# Designing a nanobody against centrin

Our target is a putative centrin from Euglenozoa.

Target sequence: MAALTDEQIREAFNLFDADGSGAIDAEEMALAMKGLGFGDLPRDEVERTVRSMNTNANGLIEYGEFERMVKSRMAQKDSPEEVLKAFQLFDLDKKGKISFANLKEVAKLLGENPGDDVLQEMIAEADEDGDGEVSFEEFKSVMMQMRGK

Starting nanobody: QVQLVESGGGLVQPGGSLRLSCVASGFTYNLFFIRTSGWFRQAPGKEREGLSRINLGSSGATSYSDSVKGRFTISRDNAKNTVYLQMNSLKPEDTAVYYCARFETPVGTDIEYEYWGQGTQVTVSS

Every structure here is a computed model, and every binding outcome is predicted from those models rather than measured.

## The CDR1 core and the CDR2 edge

We begin with three substitutions in the binder: F32V, S58N and D110R. F32, in CDR1, nestles among target F90, I98, L103, M122 and F139. S58, in CDR2, hydrogen-bonds to the backbone of target G111, while D110, in CDR3, has no lasting partner. The trio ranks far worse than the start, and no reliable pose emerges. Shrinking F32 could leave a hydrophobic cavity, but we cannot separate the three effects.

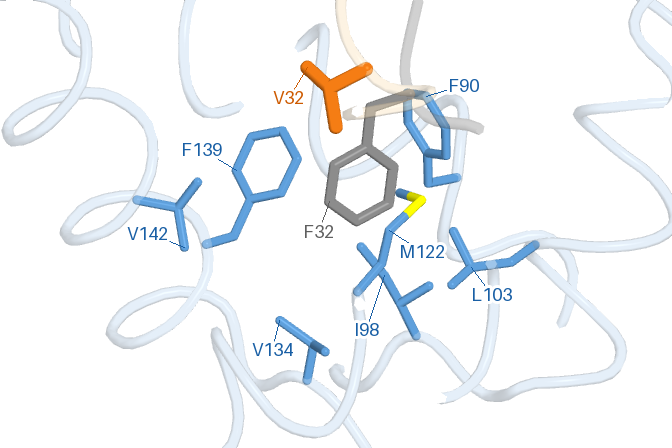
F32V near target F90, I98, L103 and F139, with the old side chain gray, the new one orange and target residues blue. The close-ups each come from a single predicted structure, whose polar contacts are dashed; some don't hold up in repeat predictions, and the text doesn't count them.

Round two tries S58K alone, changing the serine beside target G111 and E112. It is predicted to weaken binding, and the binder's placement is uncertain. Lysine might seem to suit the nearby glutamate, but it probably cannot copy serine's short-range backbone bond.

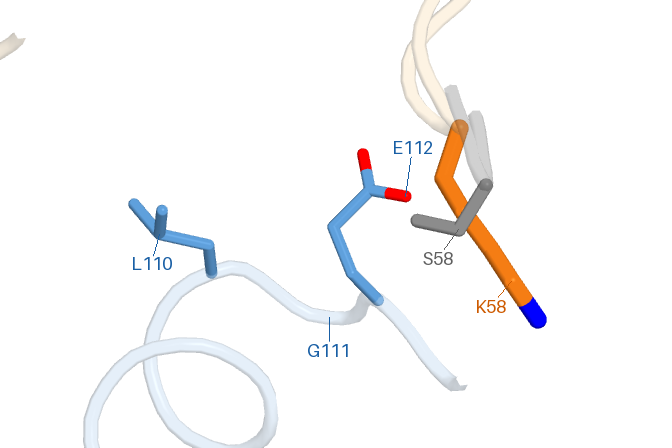
S58K beside target L110, G111 and E112.

Next, F33Y adds a hydroxyl to a CDR1 ring resting on target V142. This ranks worse, with no dependable pose. A polar group may be unwelcome on that greasy surface.

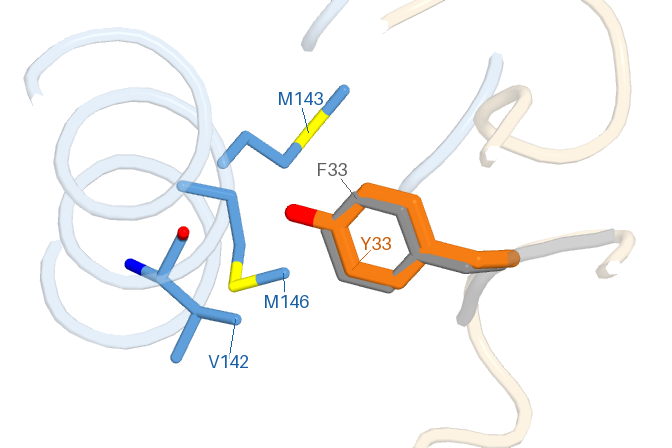
F33Y, laid onto the earlier pose, with target V142, M143 and M146.

What about N30M, where the binder's asparagine leans on target M122? It is predicted to be severely damaging. The model finds no convincing arrangement, so we can only suspect that the small polar residue helps shape the loop.

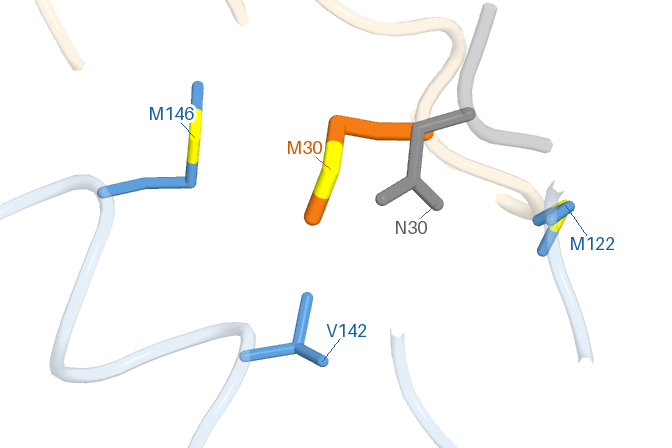
N30M, laid onto the earlier pose, with target M122, V142 and M146.

L31F enlarges a leucine surrounded by target F90, L103, V106, A107, L110 and M122. The variant is predicted to bind more weakly, and its pose is unresolved. Both side chains are hydrophobic, so the likely trouble is fitting a rigid ring into leucine's space.

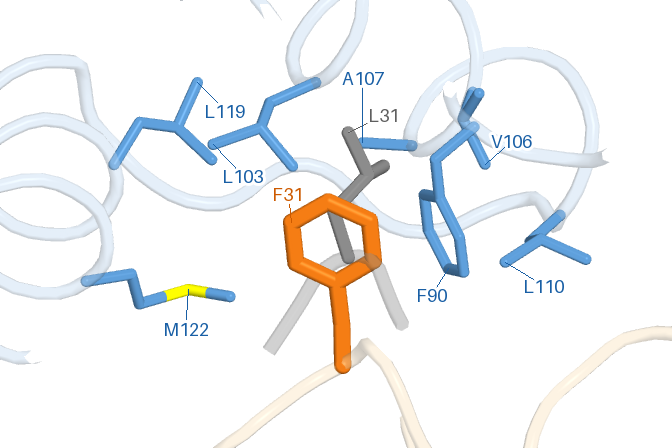
L31F among target F90, L103, L110 and M122.

## The flanks of CDR1 and the charged rim

Still working from the start, we try I34R, at a CDR1 position with no stable target contact. It is predicted to be advantageous and becomes the running best. The arginine finds no steady partner either, but the pose shifts. The backbone of binder T28 now bonds to target R147, and binder Y29 settles against target E112. Meanwhile, binder L31 leaves target L103, and binder R102 nears the like charge of target R147. The benefit seems indirect, perhaps through loop shape.

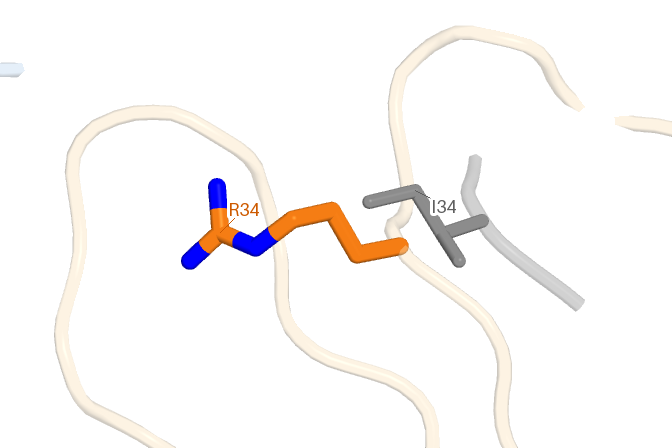
I34R, with no target residue close enough to draw.

Round seven combines T28W, N30V and E104W. Binder T28 hydrogen-bonds to target E125 and R147, binder N30 touches target M122, and E104, in CDR3, forms a salt bridge with target R147. The combination ranks far worse and yields no trustworthy pose. Replacing polar partners with bulky rings is a plausible cause, though N30V may contribute.

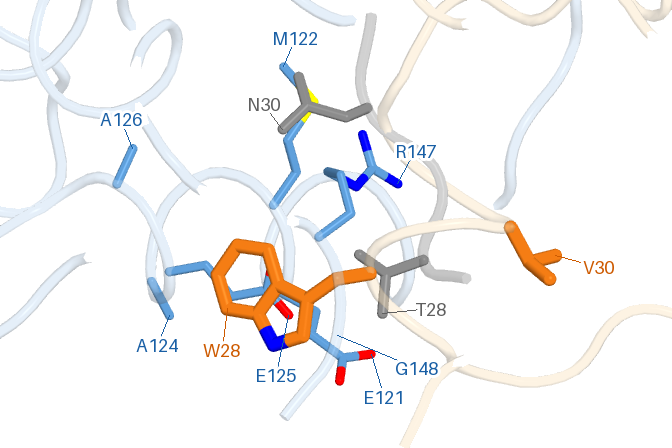
T28W and N30V, laid onto the earlier pose, near target M122, E125 and R147.

Now take T28R alone, replacing the threonine bonded to target E125 and R147. It is predicted to be tolerated, ranking about level, and is not kept. Arginine makes salt bridges with target E121 and E125, while binder Y115 loses its bond to the backbone of target R147. The gains and losses appear to cancel.

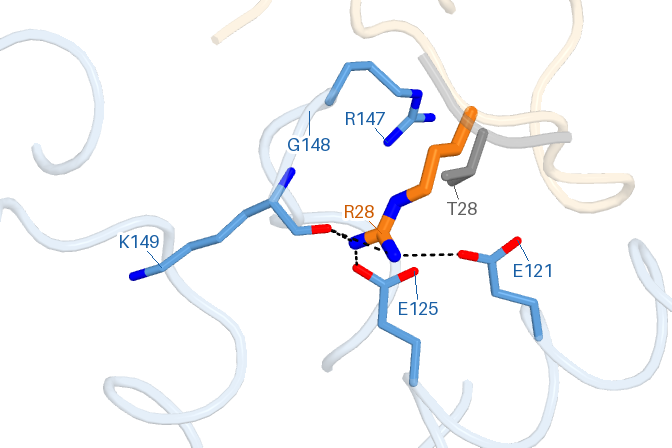
T28R with target E121, E125 and R147.

G26N gives a side chain to a CDR1 glycine that only grazes target G148. Predicted binding is much weaker. The asparagine holds no contact, and the binder moves, breaking the bonds from its T28 backbone to target R147 and from its Y29 to target E112. Glycine may allow a backbone shape that this loop needs.

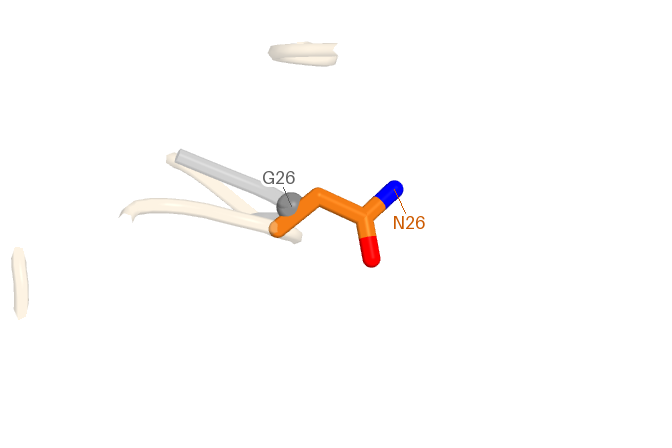
G26N, with the old binder laid onto the new pose and no target residue in range.

With S58F we return to the CDR2 serine, which now bonds to the backbone of target L110 and lies against target G111. The substitution is predicted to be very damaging. In a shifted pose, the ring merely brushes target G111 and E112. As with lysine, a large residue seems a poor replacement for a compact hydrogen-bonding one.

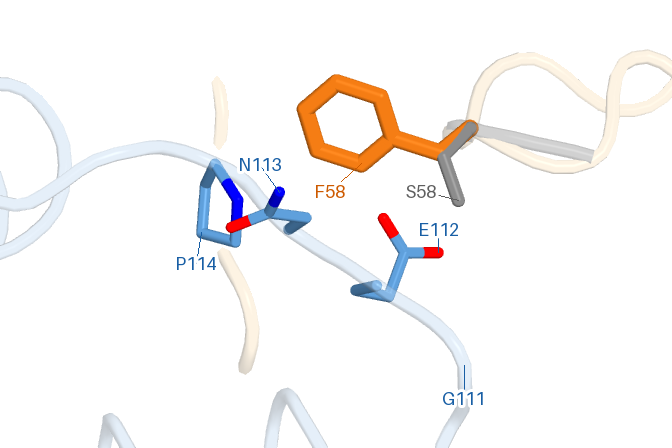
S58F near target G111, E112 and P114, with the old binder laid onto the new pose.

E104Q keeps the size but removes the charge of the glutamate paired with target R147. It ranks far worse. The salt bridge disappears, glutamine only skims target M146, and the pose changes, costing binder Y29 its hold on target E112. The negative charge probably helps position the binder.

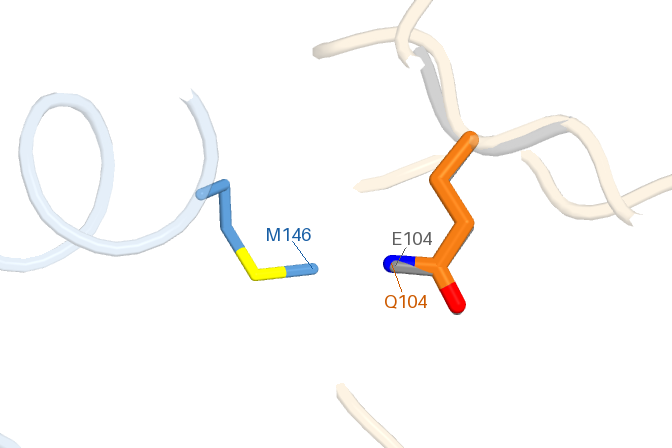
E104Q beside target M146, with the old binder laid onto the new pose.

Round twelve, R35P, replaces the CDR1 arginine that forms a salt bridge with target E112. This is predicted to strengthen binding, and it joins I34R in the running best. Proline has no persistent contact, but the binder resettles: its L31 regains target L103, and its framework V2 and G26 backbone reach target K149. Binder Y29 again lets go of target E112, so that contact looks dispensable. Proline may restrain the loop in a shape worth more than the salt bridge.

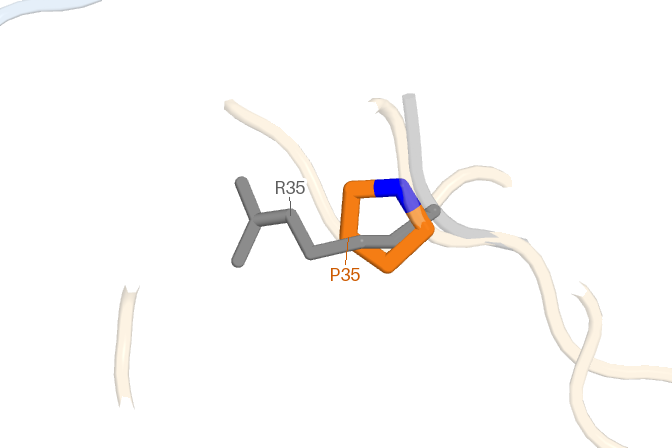
R35P, with the old binder laid onto the new pose and no target residue nearby.

## CDR3 and the neighboring helices

We now apply T28R, P106L and Y113I together. Binder T28 by now scarcely reaches target E125. In CDR3, P106 rests on target M143, and Y113 on target M146 and R147. The variant is predicted to bind more tightly, and all three substitutions enter the running best.

The new R28 forms a salt bridge with target E125, L106 spreads across target V83, A86, F139 and M143, and I113 keeps the tyrosine's partners. Leucine's wider hydrophobic reach is an attractive explanation, especially as T28R was neutral earlier. But that was in a different pose, and nothing isolates the leucine.

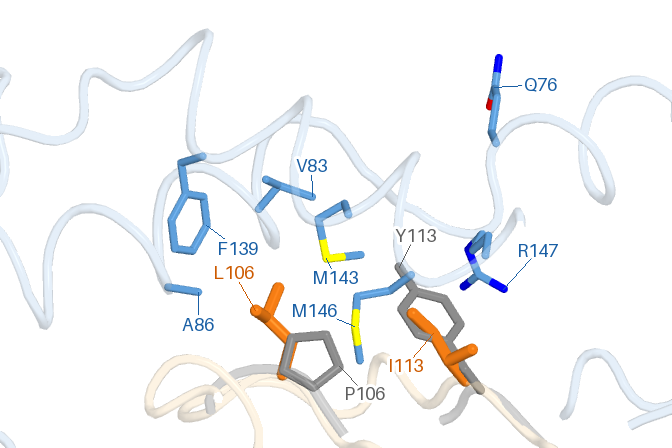
Y113I and P106L with target V83, A86, F139, M143, M146 and R147.

Back in CDR1, F33I replaces a ring that now lies on target M143 and M146. It is predicted to weaken binding sharply. Isoleucine reaches only target M146, and binder E104 and G108 lose their contacts with target M146 and K85, respectively. Taken with the tyrosine result, this suggests a need for a broad, wholly nonpolar ring.

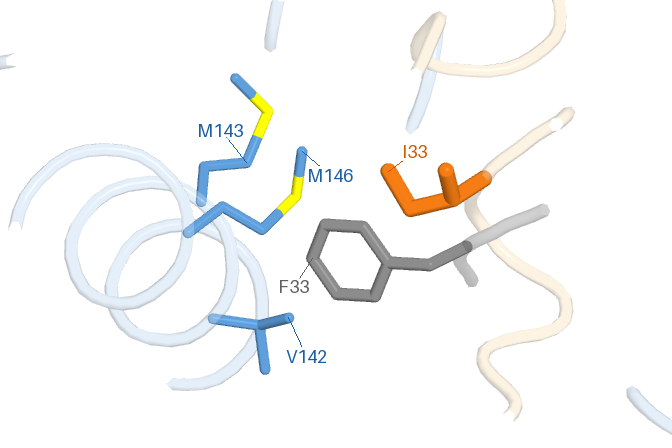
F33I against target V142, M143 and M146.

E104D shortens the CDR3 glutamate, which in this pose touches target M146. The ranking hardly changes, and we keep glutamate. Aspartate holds the same contact, while binder L31 picks up target V106 and L110. Charge may matter more than length here, although glutamine was tried in an earlier pose.

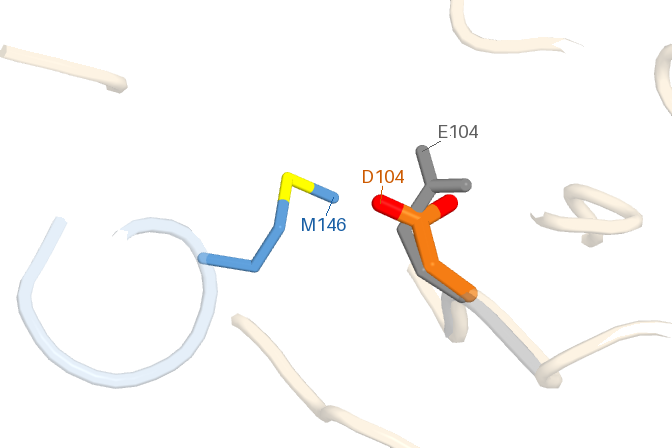
E104D beside target M146, with the old binder laid onto the new pose.

Round sixteen brings G26S, I111V and Y115T. Binder G26 lightly touches target K149. In CDR3, I111 sits against target D78 and E82, and Y115 hydrogen-bonds to the backbone of target M146. The set is predicted to be highly damaging. The pose moves, S26 and T115 have no steady partners, V111 keeps only target E82, and binder V2 leaves target K149. Losing glycine may hurt again, but so may shortening the CDR3 side chains.

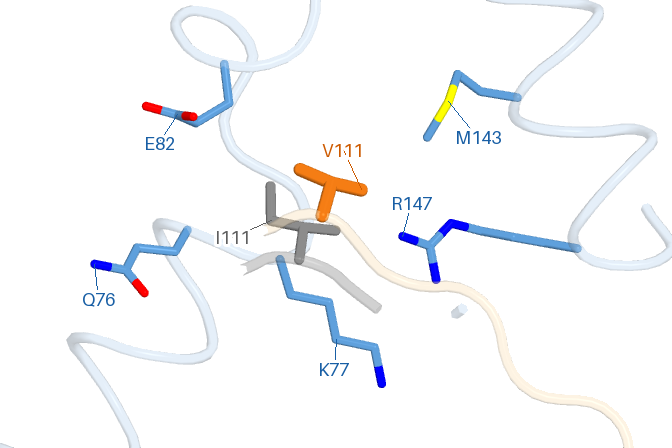
I111V near target Q76, K77 and E82, with the old binder laid onto the new pose.

T109I makes a CDR3 threonine nonpolar where it meets target E82 and A86. It ranks worse. Isoleucine adds a contact with target K85, but the backbone of binder G108 loses its bond to that lysine, and binder L106 leaves target V83. The extra bulk probably displaces its neighbors.

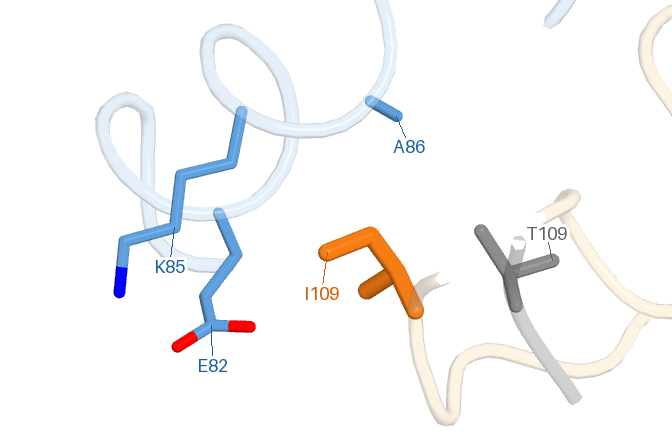
T109I with target E82, K85 and A86.

G108E puts an acid on the CDR3 glycine whose backbone bonds to target K85. It is predicted to be tolerated, without a gain, so the running best stands. Glutamate forms no salt bridge with the lysine and makes only glancing contact with target E82 and L89. The contacts do not explain why losing the backbone bond costs so little.

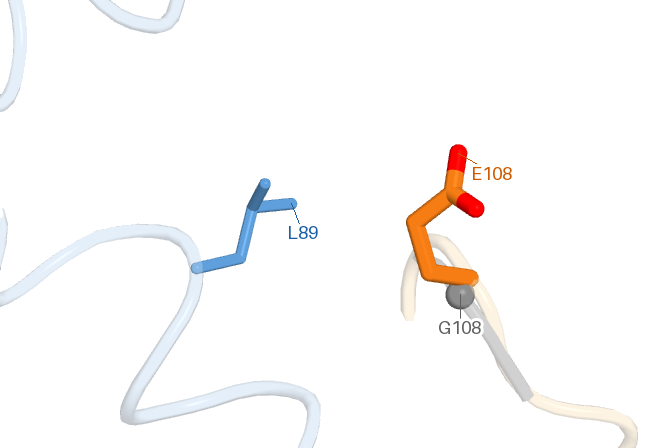
G108E near target L89, with the old binder laid onto the new pose.

## The whole interface

The best design overall carries T28R, I34R, R35P, P106L and Y113I. It ranks far better than the start, and its interface is modeled with confidence.

Final sequence: QVQLVESGGGLVQPGGSLRLSCVASGFRYNLFFRPTSGWFRQAPGKEREGLSRINLGSSGATSYSDSVKGRFTISRDNAKNTVYLQMNSLKPEDTAVYYCARFETLVGTDIEIEYWGQGTQVTVSS

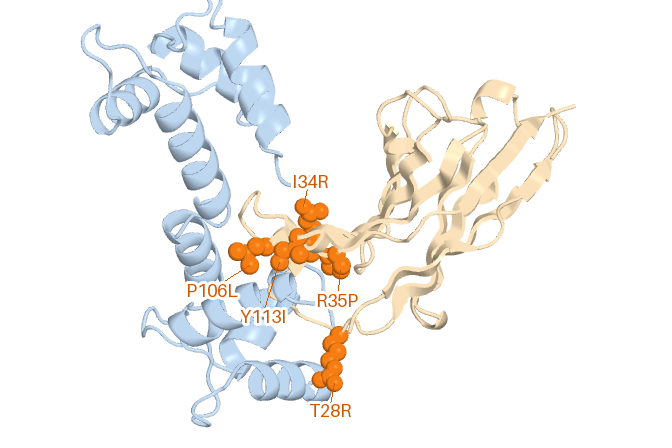
The final complex, with the target pale blue, the binder pale orange and side chains that differ from the start as orange spheres.

So what does this centrin want? The predictions favor a hydrophobic core supplied by CDR1, with binder L31 and F32 against target F90, L103 and M122, and binder F33 across target M143 and M146. CDR3 extends that surface with L106 and I113, which arrive together with the salt bridge from binder R28 to target E125.

Around that core, they favor a binder with a small hydrogen-bonding serine at 58, an acid at 104 and threonine at 109. They also favor glycine at 26, asparagine at 30, arginine at 34 and proline at 35, probably for loop shape more than direct contact.

They argue against a ring at binder position 31, a hydroxyl or a smaller side chain at 33, extra bulk at 58 or 109, and removing the charge at 104.